Changing a nanobody against a MoaD/ThiS family protein

The target, a MoaD/ThiS family protein from Methanosarcinaceae: MKIRIRTFAKVKDILGADSFLECQEGTSMKELLKALRERAGKSEDQLFSRDGDLHSNLVLMMNGARIYEEDIDSLILAEGDEITLFSPVSGG

The starting nanobody, numbered sequentially along the chain: DVQLVESGGGSVQAGGSLRLSCAASGRDASDYSRAWFRQAPGKEREFVVAISSNRVITSYADSVKGRFTISVDNAKDTVYLQMNSLKPEDTAVYYCAAGSFFTRNAADYDYWGLGTQVTVSS

Folding the sequences together gives this model.
Amino acid sequence: MKIRIRTFAKVKDILGADSFLECQEGTSMKELLKALRERAGKSEDQLFSRDGDLHSNLVLMMNGARIYEEDIDSLILAEGDEITLFSPVSGG
Amino acid sequence: DVQLVESGGGSVQAGGSLRLSCAASGRDASDYSRAWFRQAPGKEREFVVAISSNRVITSYADSVKGRFTISVDNAKDTVYLQMNSLKPEDTAVYYCAAGSFFTRNAADYDYWGLGTQVTVSS
Repeated sequence: MKIRIRTFAKVKDILGADSFLECQEGTSMKELLKALRERAGKSEDQLFSRDGDLHSNLVLMMNGARIYEEDIDSLILAEGDEITLFSPVSGG
Repeated sequence: DVQLVESGGGSVQAGGSLRLSCAASGRDASDYSRAWFRQAPGKEREFVVAISSNRVITSYADSVKGRFTISVDNAKDTVYLQMNSLKPEDTAVYYCAAGSFFTRNAADYDYWGLGTQVTVSS
């Protein structure tokens, strides 16, 4: 299945520009974030904690709706889902 | 350490297909991301495709989207690259790579094969 990853500012510099990714059917949001940590490479600590969790100052959205930590483990991706990840600079 | 061996390269007419294989051996080979890069004579090594270590996400270079498909046989620790609708510009030595990161940057991959030649004639 195909999903879209949208990133902005510093997150875009680390993960790359907006792109479509081929995703295995039935992939959870948790599995997606683990793969994105690998994509961050040596810069992973700017986006993820030492435990592998997304830093709390980052905003994760799916299809325009904010996704919170308690929902990450249970969310399953579907064809055409749009995932947005960014750092709200002024909300800090 | 991980050892990677490519196979399946060869010559084909434009519009044809080839399937490359990359067999991995060594400790925990299934725990790494896998990627294909290519290098044409006189050019820099170019990203083709990568698949995350948990196999759930694949990222293709724009130049190969819709024509190339990566797949994984975890039981054999082998990655395949199905190349369809081949063009003369796809002519290159194809290298498979493995590492702890899932990036488009060759420097982030720790293990490399020796490469397999793909030649596409018009």

Every structure and binding effect described here is a computational prediction, not a measurement.

Round 1 made the changes F101Y and T103V, and predicted recognition of the target improved over the starting design. Both sit in the binder's CDR3 loop. Tyr101 lay against the target's Gly41 and Lys42 as phenylalanine had, and Val103 took over threonine's contact with target Arg39. Valine may suit the greasy stem of that arginine, but unchanged contacts did not explain the gain. This variant became the baseline.

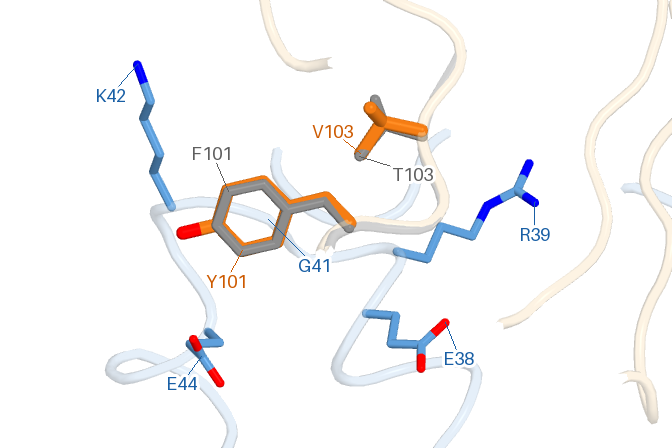
F101Y and T103V near target Arg39, Gly41 and Lys42, with old side chains gray, new ones orange and target residues blue. The close-ups each come from a single predicted structure, whose polar contacts are dashed; only those that persist from model to model count as bonds in the text.

Round 2 tried S100F and Y101P, which were predicted to be very harmful to binding. No reliable binding position emerged. Ser100 had only grazed the target's Glu38, so phenylalanine may have been too bulky there, while proline removed the tyrosine ring and constrained the loop.

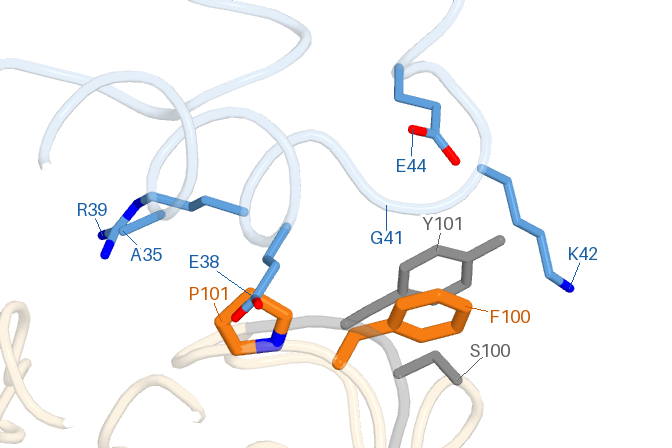
Y101P and S100F overlaid on the earlier pose, near target Glu38, Gly41 and Lys42.

The way I read the predictions, round 3's S53N, V56M, S100P and V103S were a large loss for binding. The complex could not be modelled with confidence. In the binder's CDR2 loop, Ser53 had hydrogen bonded to target Glu38, and Val56 had rested against target Thr27 and Glu31. Longer side chains may have disturbed that fit, though the CDR3 changes could equally have been responsible.

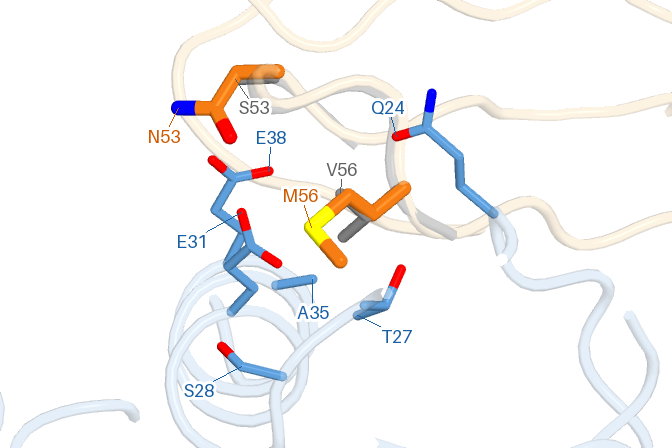
V56M and S53N overlaid on the earlier pose, near target Thr27, Glu31 and Glu38.

As a result of S52V and F102I in round 4, predicted affinity fell sharply. The binder had no dependable placement. Ser52 and Phe102 had both met the target's helix, the serine at Ala35 and the phenylalanine at Glu38 and Arg39. Branched side chains may fit poorly where a small residue and a flat ring had been.

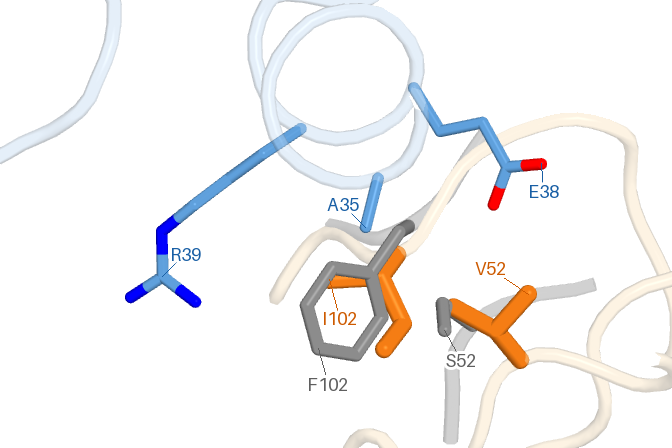
F102I and S52V overlaid on the earlier pose, near target Ala35, Glu38 and Arg39.

Round 5's variant, with V56Y, S100V, Y101L and F102K, was expected to bind much more weakly than the baseline. Its docking was uncertain. Both CDR3 rings at the interface were gone, and Lys102 would have brought a positive charge toward target Arg39.

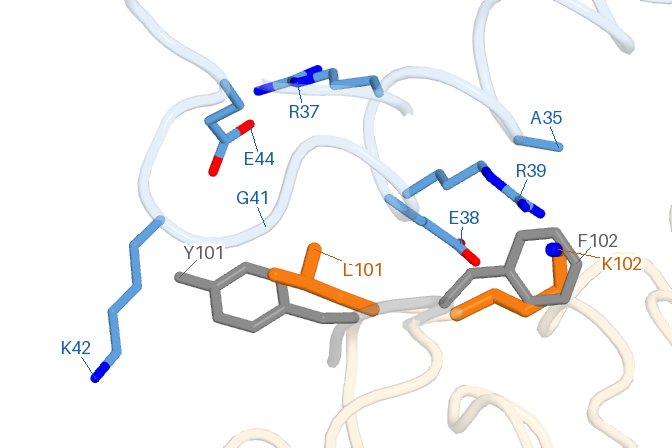
F102K and Y101L overlaid on the earlier pose, near target Glu38, Arg39 and Lys42.

Introduced in round 6, S52D, S53I, S59W and F102D were a major setback for modelled binding. No trustworthy arrangement was found. Isoleucine lacks the hydroxyl that Ser53 offered target Glu38, and the aspartates risked repelling that same glutamate. Tryptophan also added bulk where Ser59 had just brushed target Leu21 and Arg39.

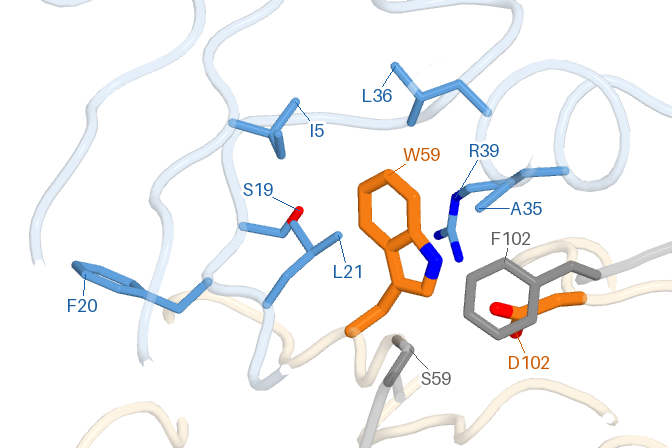
S59W and F102D near target Leu21, Ala35 and Arg39.

In round 7's variant, with N54S, Y101F, V103T and A106P, predicted recognition was far poorer than in the baseline. The binder's position was unresolved. The starting design had docked with Phe101 and Thr103, so I suspect the other changes. Serine may have been too short for Asn54's hydrogen bond to the backbone of target Glu31, and Pro106 could have reshaped CDR3 from outside the interface.

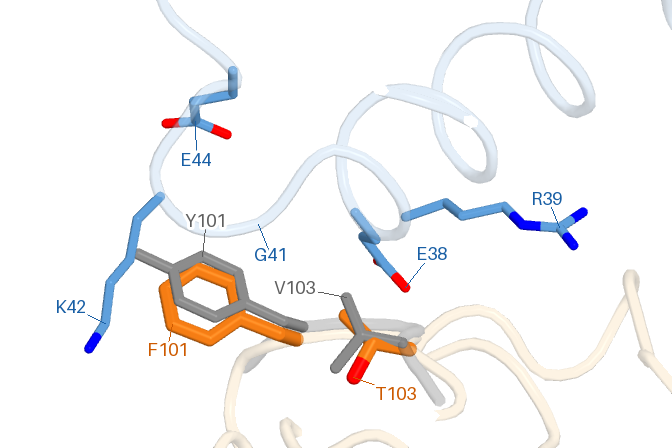
Y101F and V103T near target Arg39, Gly41 and Lys42.

Round 8 brought S53T and S100A, which were harmful to computed binding. Thr53 kept serine's hydrogen bonding to target Glu38, Ala100 still only skimmed that residue, and Val56 gained contact with target Gln24. Nothing in these contacts accounted for the drop.

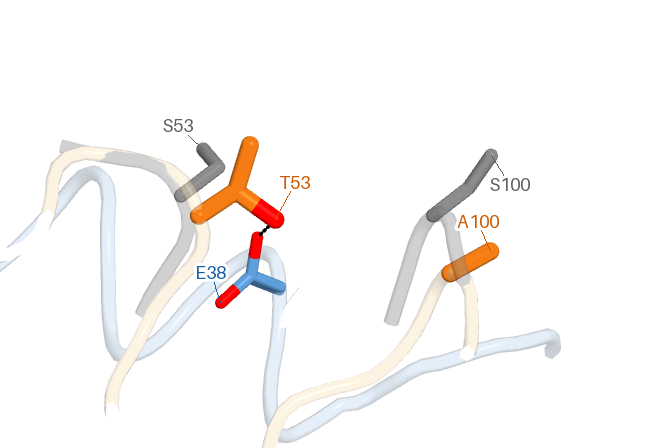
S53T and S100A beside target Glu38.

Round 9 combined I57V, T58A, S100N and R104D, which I read as a large predicted gain for binding. Arg104 had sat close to the target's Arg39, and aspartate removed that meeting of positive charges without forming a steady contact itself. The smaller Val57 still touched target Leu21 and Ala35, trading Leu32 for Cys23. Ala58 kept the backbone hydrogen bond to Glu22 on the target's strand, and Asn100 remained marginal.

Elsewhere, Ser59 hydrogen bonded to target Arg39, Phe102 reached target Ala35, and Val56 met target Gln24. Relieved repulsion is a plausible reason for the gain, but no change was tested alone. All four were carried into the new baseline.

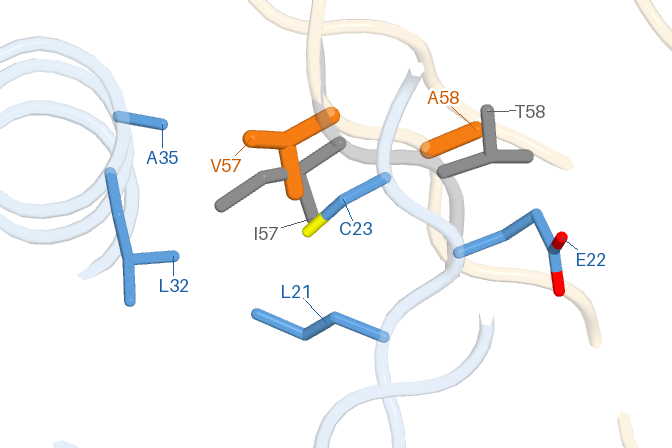
I57V and T58A beside target Leu21, Glu22, Cys23, Leu32 and Ala35.

With S53D and A58V in round 10, predicted affinity decreased steeply. Asp53 formed a salt bridge with target Lys34, but it put a negative charge beside target Glu38, where serine's side chain had made a hydrogen bond. Val58 preserved the backbone bond to target Glu22, while Ser52 lost target Ala35. The salt bridge apparently could not cover these costs.

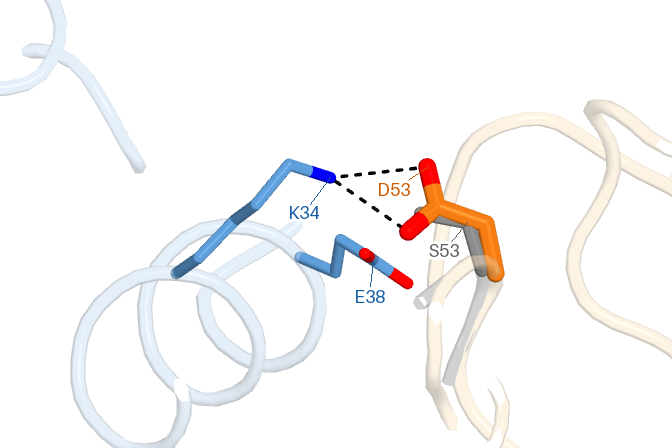
S53D beside target Lys34 and Glu38.

Round 11's variant, with D28T, N54S, V57I and A58S, was expected to show far weaker binding than the baseline. Ser54 lost asparagine's hydrogen bond to target Glu31, and Phe102's backbone lost one to target Arg39. Ile57 regained target Leu32, Ser58 kept its backbone pairing, and binder position 28 stayed out of contact. The missing hydrogen bonds seem the likeliest cause.

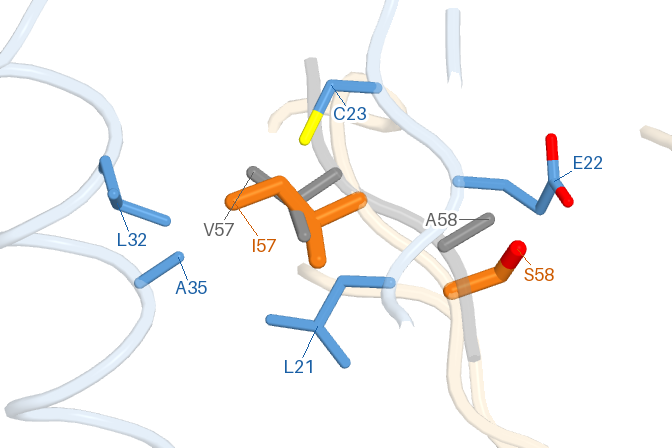
V57I and A58S beside target Leu21, Glu22, Cys23 and Leu32.

In round 12, S53N, N54T, Y101R and F102L were a severe setback for predicted binding. Asn53 lost serine's side-chain bond to target Glu38, and Thr54 let go of target Glu31. Arg101 bonded to the backbone of target Arg39 but left Lys42. Leu102 lost target Ala35 and the backbone pairing with Glu38, suggesting that greasiness alone could not replace the ring.

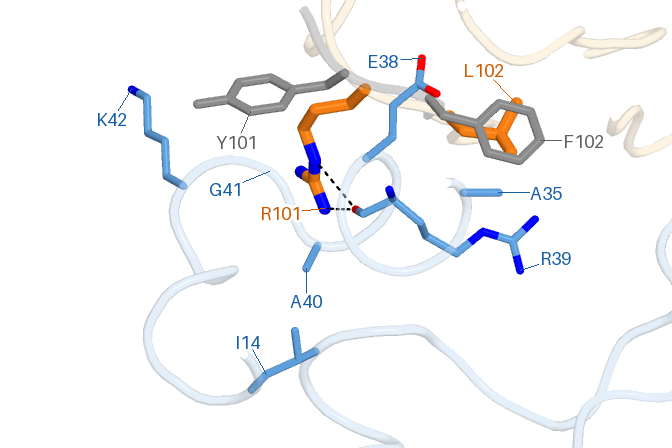
F102L and Y101R near target Ala35, Glu38, Arg39 and Lys42.

In round 13's V57I and F102Q variant, modelled recognition was much poorer than in the baseline. Gln102 held on to target Glu38 but lost Ala35 and Arg39, and Val103 also came away from that arginine. Ile57 no longer touched target Leu21, though Tyr101 gained a hydrogen bond to target Glu44. A flexible, polar glutamine probably covered the helix less well than phenylalanine.

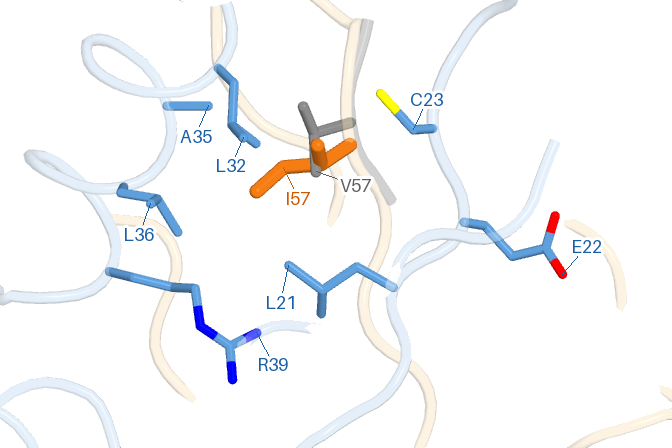
V57I near target Leu21, Cys23 and Ala35.

Round 14's V56A, Y101K, F102Y and D108Q were predicted to do serious harm to binding. The model settled on no clear complex. Alanine shrank a side chain that had touched target Gln24, Thr27 and Glu31, and Lys101 risked repulsion from target Lys42. In that company, the mild change to Tyr102 could not be judged.

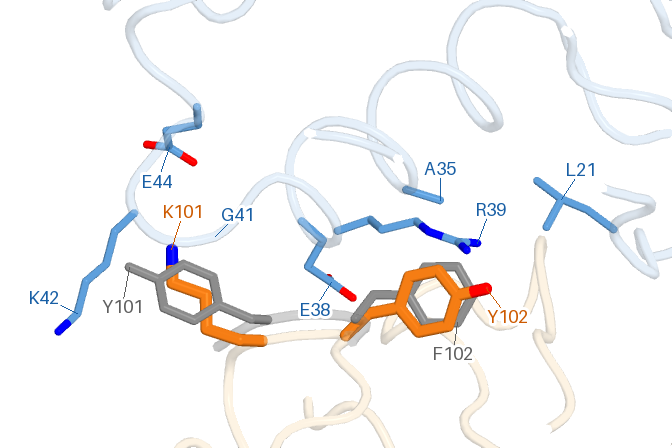
F102Y and Y101K near target Glu38, Arg39 and Lys42.

To my eye, round 15's S33A and F102G were a heavy loss for predicted binding. No convincing fit was found. The binder's Ser33, in CDR1, had only slight contact with target Glu38, so the likelier cause was glycine, which removed Phe102's ring from the helix and loosened the loop.

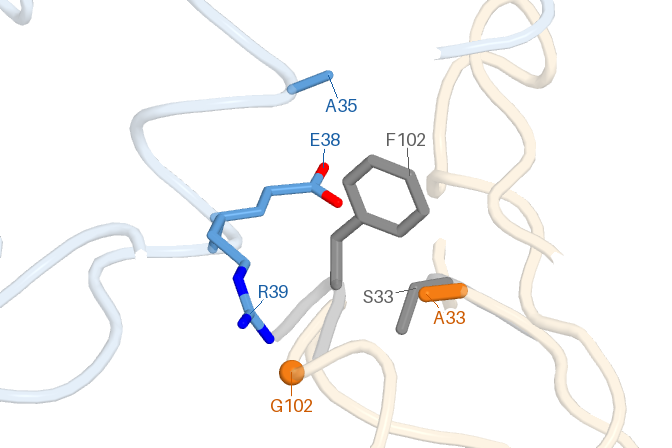
F102G and S33A near target Ala35, Glu38 and Arg39.

As a result of S53L and D108G in round 16, computed affinity decreased. Leu53 kept its backbone bond to target Glu38 but had no hydroxyl to offer, and Gly108 gave up a faint contact with target Lys42. Binder Ser33 now hydrogen bonded to that glutamate and Asp104 formed a salt bridge with target Arg39, perhaps softening the loss, while Val56 left target Thr27.

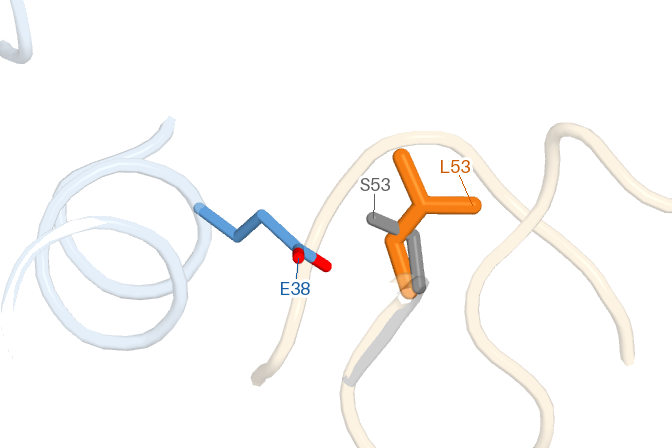
S53L beside target Glu38.

Round 17's variant, with S33R, V56I, F102G and D108Q, was expected to bind far more weakly than the baseline. It could not be placed reliably on the target. Losing Phe102's ring may again have been enough, which left the larger side chains at binder positions 33 and 56 hard to assess.

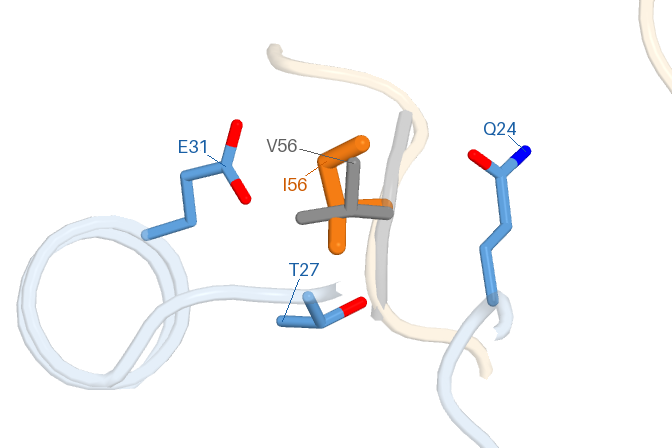
V56I near target Gln24, Thr27 and Glu31.

Introduced in round 18, N54E and Y101S were a big setback for predicted binding. Glu54 gained a salt bridge with target Lys34 but exchanged its hydrogen bond to Glu31 for a close approach of like charges. Ser101 lost target Lys42 and only grazed Gly41, and Phe102's backbone bond to target Arg39 disappeared. As in round 10, an acid that reached the lysine also met a glutamate.

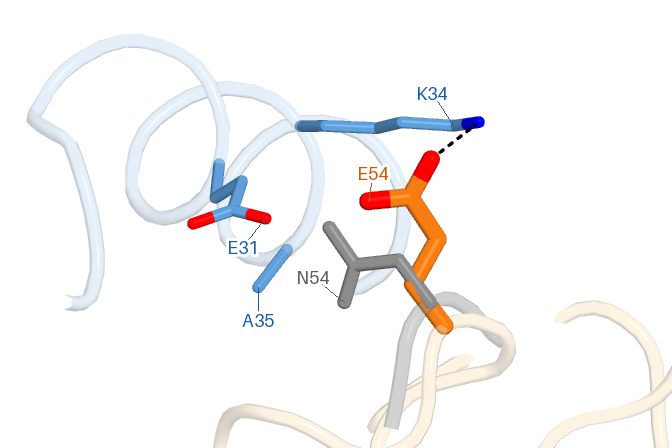
N54E near target Glu31 and Lys34.

The best design overall came from round 9 and carried I57V, T58A, S100N, F101Y, T103V and R104D. It was predicted to bind far better than the start, with moderate confidence in its modelled interface.

Its sequence: DVQLVESGGGSVQAGGSLRLSCAASGRDASDYSRAWFRQAPGKEREFVVAISSNRVVASYADSVKGRFTISVDNAKDTVYLQMNSLKPEDTAVYYCAAGNYFVDNAADYDYWGLGTQVTVSS

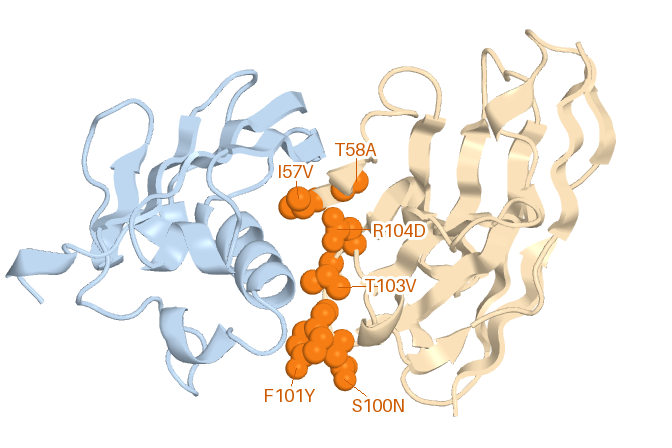
The final complex, with the target pale blue, the binder pale orange and side chains that differ from the start as orange spheres.

For this target, the predictions favor a CDR2 whose backbone pairs with target Glu22 and Gln24 through binder positions 58 and 56, with compact valines at 56 and 57 for side-chain contact. They favor small or neutral polar residues along the helix: Ser52 against target Ala35, Ser53 bonding to Glu38, Asn54 to the backbone of Glu31, and Ser59 to Arg39. In CDR3, they favor an aromatic ring at 101 against target Gly41 and Lys42, phenylalanine at 102 across Ala35, Glu38 and Arg39, and valine at 103 beside that arginine.

They argue against a positive charge at binder position 104, acids at 53 or 54, and giving up either CDR3 ring. Since the changes always came in groups, these preferences remain inferences.